Designing a minibinder against Protein YchN

Target, Protein YchN: MQKIVIVANGAAYGSESLFNSLRLAIALREQESELDLRLFLMSDAVTAGLRGQKPAEGYNIQQMLEILTAQNVPVKLCKTCTDGRGISALPLIDGVEIGTLVELAQWTLSADKLLTF

Starting binder: SEEEERVRREYDALMARLRRMVRNLKNARARQRFFRQLADIAMSMLSHAKKKAAALKVLKGLERQVRRDAAEAAQ

Predicted starting complex, target first:
Amino acid sequence: MQKIVIVANGAAYGSESLFNSLRLAIALREQESELDLRLFLMSDAVTAGLRGQKPAEGYNIQQMLEILTAQNVPVKLCKTCTDGRGISALPLIDGVEIGTLVELAQWTLSADKLLTF
Amino acid sequence: SEEEERVRREYDALMARLRRMVRNLKNARARQRFFRQLADIAMSMLSHAKKKAAALKVLKGLERQVRRDAAEAAQ
């Protein structure tokens, strides 16, 4: 089973970096039924893991993440990044968890492909 | 408005129910197809607050399709 890790750094709204990473993740799951796909969100991307997103226009990042977690795609938010932003205790999207740099390192060492956005 | 909020709550509830129903489908190709259709809605203008009523119509159609696929797999 191929292992792919996507690392995303861009904020949920205001740029398309994170959106494009999620679009790719969804397309990968559509094309490959036997894929070990994992998402690790860092920097400003960690805010995308919060519940209660109500975008006025365009795409809904929370719903895209919910669709991925419903397909058993692990989604982790960097603990250092959530602590630094003061959001570690806020309610997270179902299936989204806080993760550590140690876990990302383990994912990186075991991945067949790692893509950064 | 109160009408927009009621429609939004109904939309959110149906999206959540659909994600659960699709996750439980036995056919892997059907799961992949339906998850892509839900993602298309989440990525489109239909996720916009003022478009939720139109999105509900689409989601109810999807719900009927998912129920049909689930019933066929159980036979």

Every structure and every change in binding described here is a computational prediction, not a measurement.

Were the starting binder to take on R23->H and A42->M, the predicted result would be essentially no change in binding. Neither version settles reliably on the target, so there are no contacts to compare. The starting sequence stays.

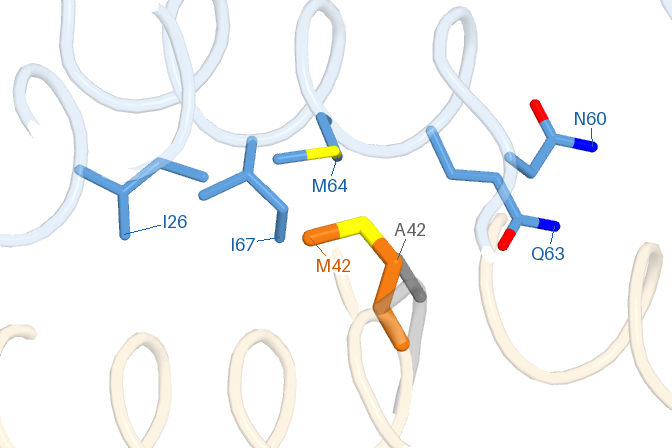
The binder's A42->M near target N60, Q63 and M64, with the old side chain gray, the new one orange and target residues blue. Dashes in these pictures mark polar contacts in a single prediction; the text follows the consensus of the predictions, so the two can differ.

Once Q37->K and H48->N are adopted, the binder is predicted to hold the target more tightly. It now has a defined position, yet neither K37 in its second helix nor N48 in its third makes a consistent contact, which leaves the gain unexplained. Both replacements are carried forward.

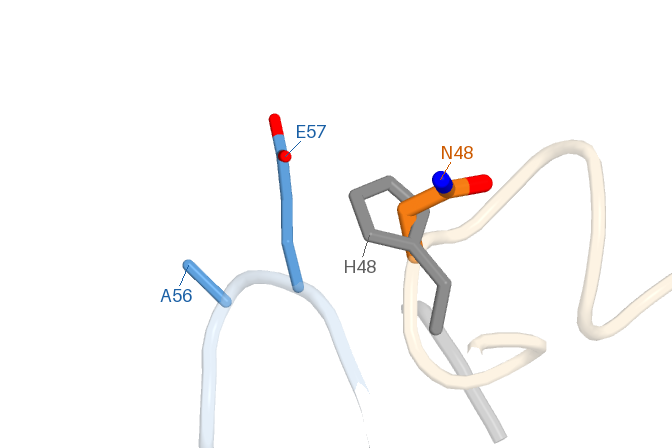
The binder's H48->N near target A56 and E57.

Predicted affinity after Y11->D is sharply reduced. Y11, in the binder's first helix, lies against target Q63 and hydrogen bonds to it; with aspartate, the model cannot place the binder reliably. The short, charged side chain probably lacks the ring's reach and surface. Y11 stays.

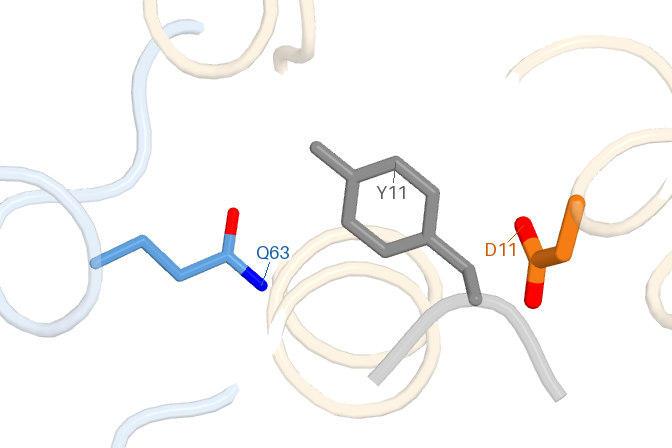
Y11->D near target Q63, with the variant overlaid on the earlier design's pose.

With R8->K and M15->L, the expected result would be a loss of binding. In the first helix, R8 rests against target K54 and M15 against target Q63. Both replacements are conservative, but the binder's placement becomes uncertain, and neither can be blamed alone. The candidate is dropped.

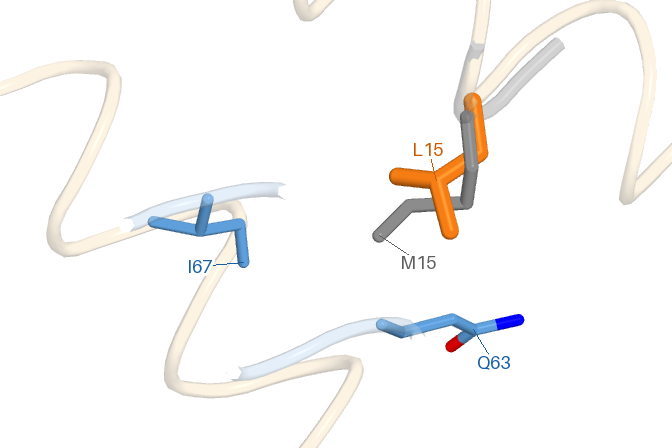
The binder's M15->L near target Q63 and I67.

Once R19->H and M43->E are adopted, the binder is modelled as binding more loosely. Its R19 lies along target E66 and I67, forming a salt bridge with E66, while its M43, in the second helix, nestles against target F19, R23 and M64. The variant has no dependable binding position. A charge in that largely greasy site may be costly, though H19 could also contribute. Neither is kept.

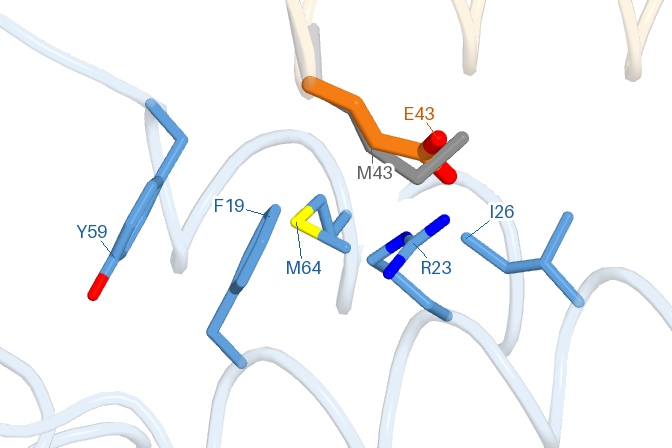
The binder's M43->E among target F19, R23, I26, Y59 and M64.

Computed affinity after F35->I falls steeply. F35, in the binder's second helix, covers target A70 and Q71, and isoleucine alone is enough to leave the complex ill defined. Being hydrophobic is apparently insufficient here; the broad, flat ring seems to matter. F35 stays.

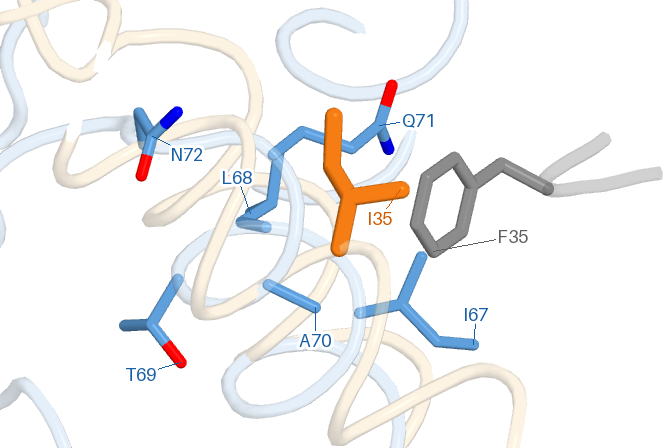
F35->I near target I67, A70 and Q71, with the variant overlaid on the earlier design's pose.

Were the binder to take on D12->E and M43->W, the prediction would be a large loss of binding. D12 hydrogen bonds to target Q63 from the first helix, and M43 fills the site at target F19, R23 and M64. No reliable arrangement survives. Glutamate may overshoot its partner, tryptophan may be too bulky, or both. The pair is discarded.

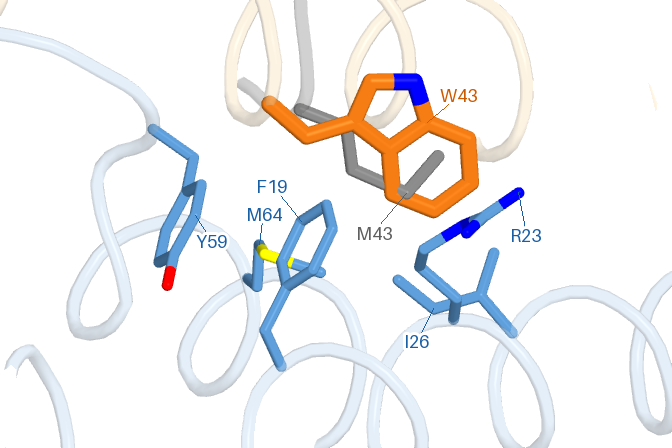
The binder's M43->W among target F19, R23, I26, Y59 and M64.

Once R19->I is adopted, the binder is predicted to bind far more tightly. Isoleucine gives up the salt bridge to target E66 but still lies against E66 and I67. A compact hydrophobic side chain probably suits I67 better than a flexible charged one, and an exposed salt bridge is often worth little. This becomes the best design so far.

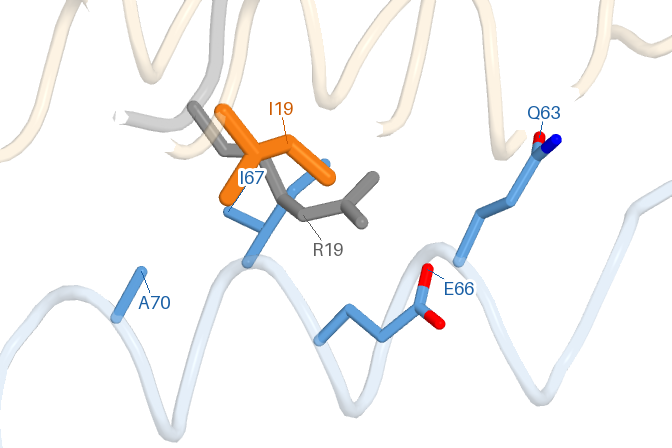
The binder's R19->I near target Q63, E66, I67 and A70.

Modelled affinity after M15->N and M43->I is greatly reduced. The binder's methionines meet target Q63 and the site around target F19, respectively, and without them its position is uncertain. Shorter side chains may fail to reach, although their separate effects are unknown. Both methionines stay.

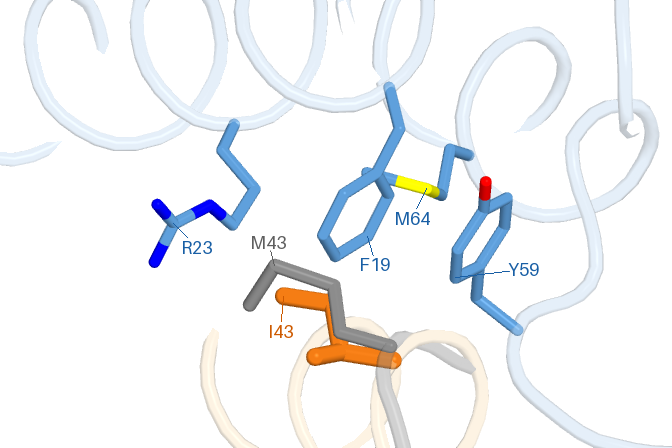
The binder's M43->I near target F19, R23, Y59 and M64.

With Q32->R, the predicted result would be about the same binding. Q32, in the binder's second helix, touches target E30 and hydrogen bonds to its backbone, whereas arginine only grazes target R29, E30 and S33. That hydrogen bond therefore looks dispensable, but nothing is gained and Q32 stays.

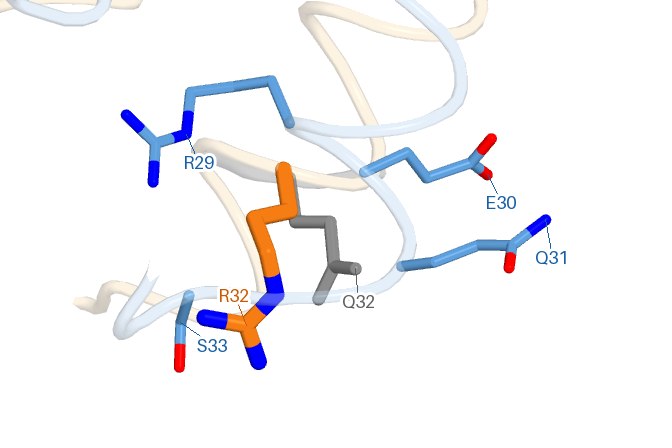
The binder's Q32->R near target R29, E30 and S33.

Once A39->L is adopted, the binder is expected to bind more loosely. A39, in the second helix, sits against target I26 and I67. Leucine keeps those neighbors and adds target M64, and binder K52 gains a hydrogen bond to the backbone of target A56. The added contacts do not explain the loss; perhaps leucine crowds a close fit. A39 stays.

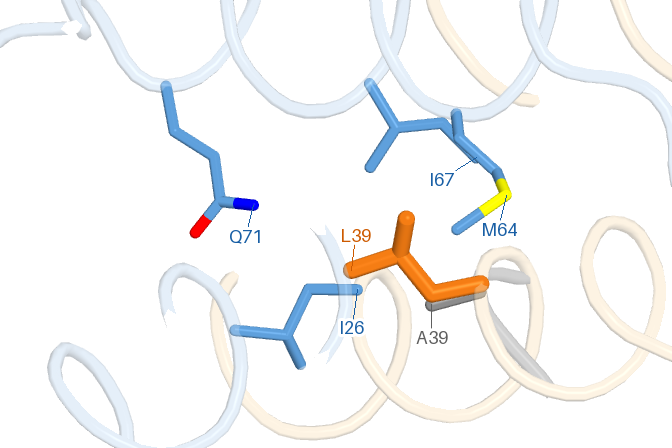
The binder's A39->L near target I26, M64, I67 and Q71.

Predicted affinity after F35->M and L38->Y is much lower. In the best design so far, F35 spans target I67, A70 and Q71, while nearby L38 only brushes I67. The variant cannot be placed with confidence. Losing the ring fits the F35->I result, though the larger tyrosine may also interfere. Neither is carried forward.

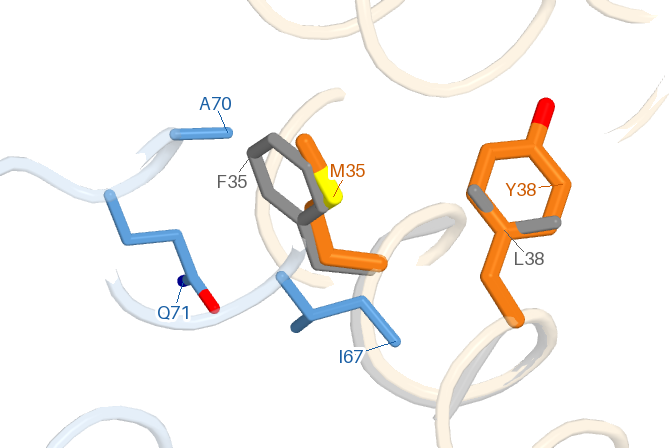
The binder's F35->M and L38->Y near target I67, A70 and Q71.

Were the binder to take on M15->L and L38->S, the computed result would be weaker binding. L15 still meets target Q63 and S38 still skims target I67, but binder I19 loses its hold on E66 and I67. New links, a salt bridge from binder E5 to target K54 and a hydrogen bond from binder R23 to the backbone of target A70, apparently do not compensate. The candidate is set aside.

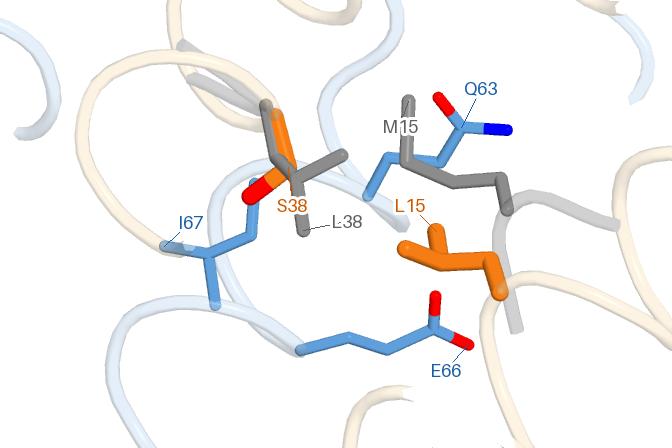
The binder's M15->L and L38->S near target Q63, E66 and I67.

Once L38->G and A42->K are adopted, the binder is predicted to bind far more loosely. L38 lightly touches target I67, and A42 sits against target Q63 with a backbone hydrogen bond to target N60. Neither new residue keeps a lasting contact, and the binder shifts. Its Y11 leaves Q63 and its Q32 loses the bond to E30, while its D12 and R23 form new bonds to target Q63 and T69. Glycine may weaken the helix, or lysine may not fit. Both are dropped.

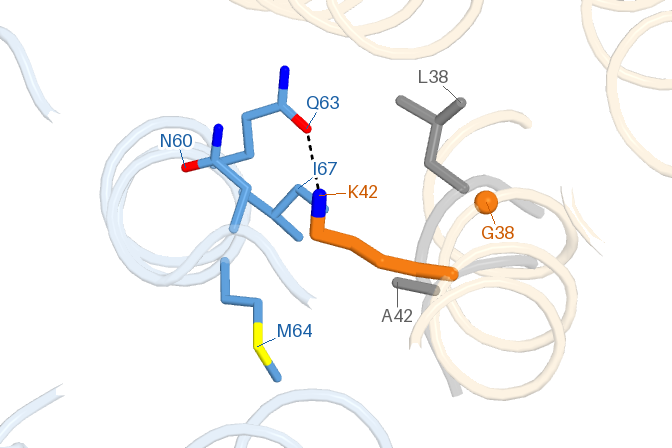
A42->K and L38->G near target N60, Q63, M64 and I67, with the old binder overlaid on the new pose.

Modelled affinity after R23->K and M45->G is greatly improved. Binder K23 rests on target A70 as arginine did, and G45, in the loop after the second helix, makes less contact with target G58 than methionine did. However, binder S44, N48 and K51 gain hydrogen bonds to the backbone of target Y59, A56 and G58, respectively, while I19 loses touch with target E66 and A39 with target I67. Glycine may let the two loops fit together, though its effect is not isolated. Both replacements are carried forward.

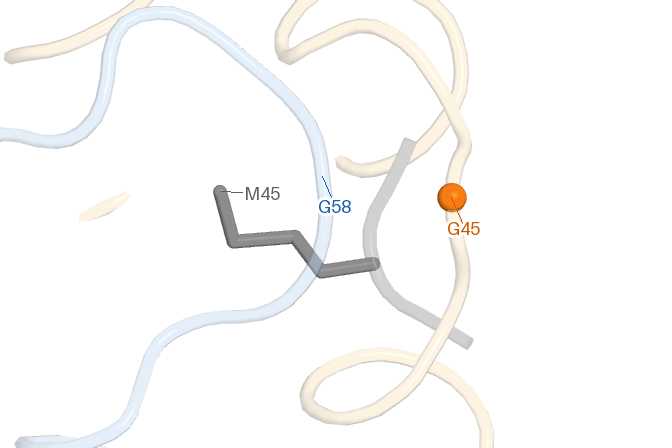
M45->G near target G58, with the old binder overlaid on the new pose.

With S44->D, the expected result would be a large loss of binding. The backbone hydrogen bond from this loop position to target Y59 disappears, as do the bonds from binder N48 and K51 and the contact of binder A42 with target Q63. Since S44 binds through its backbone, aspartate probably acts indirectly, by disturbing the loop. S44 stays.

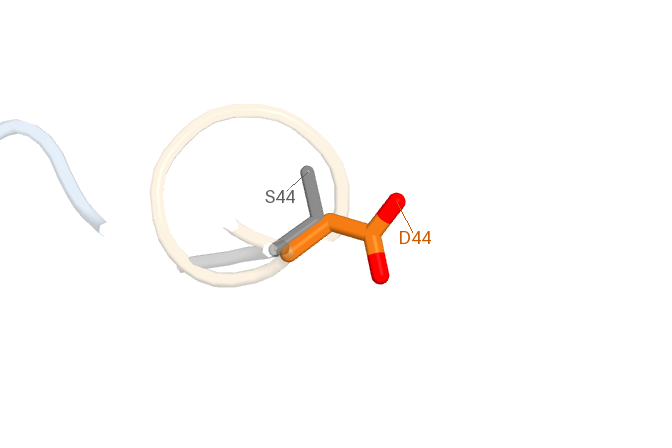
The binder's S44->D, with no target residue close enough to be drawn.

The best design overall carries R19->I, R23->K, Q37->K, M45->G and H48->N, and is predicted to bind far better than the start, with a confidently modelled interface.

Final binder: SEEEERVRREYDALMARLIRMVKNLKNARARQRFFRKLADIAMSGLSNAKKKAAALKVLKGLERQVRRDAAEAAQ

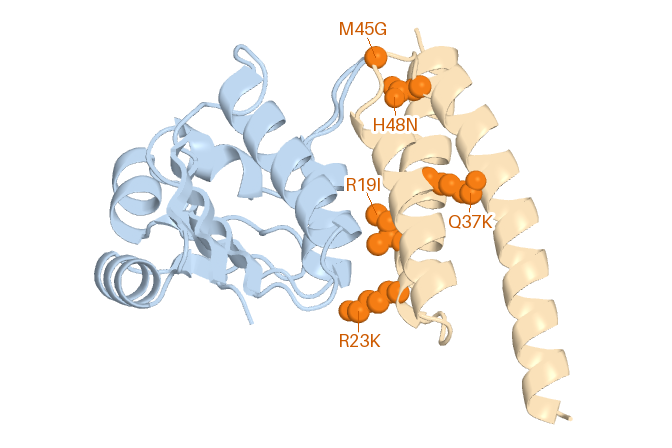
The whole final complex, with the target pale blue, the binder pale orange and side chains that differ from the start as orange spheres.

The predictions favor a binder that covers the target's helical surface with closely sized side chains. That means an aromatic ring at binder position 35 over target A70 and Q71, isoleucine at 19 against target I67, and alanine at 39 against target I26. Target Q63 is surrounded by binder Y11, D12, M15 and A42, with the clearest evidence for tyrosine at 11. Methionine at 43 appears to suit target F19, R23 and M64, although every alternative is tested alongside another replacement. At the edge, binder R36 forms a salt bridge with target E30, its value untested, and position 32 accepts glutamine or arginine.

The predictions also favor hydrogen bonds to the backbone of the target loop from P55 to N60, supplied by the binder's backbone at 42, 44 and 46 and by N48 and K51, with serine at 44 and glycine at 45. They disfavor aspartate at 11 or 44, losing the ring at 35, leucine at 39, and keeping arginine at 19 for the sake of its salt bridge.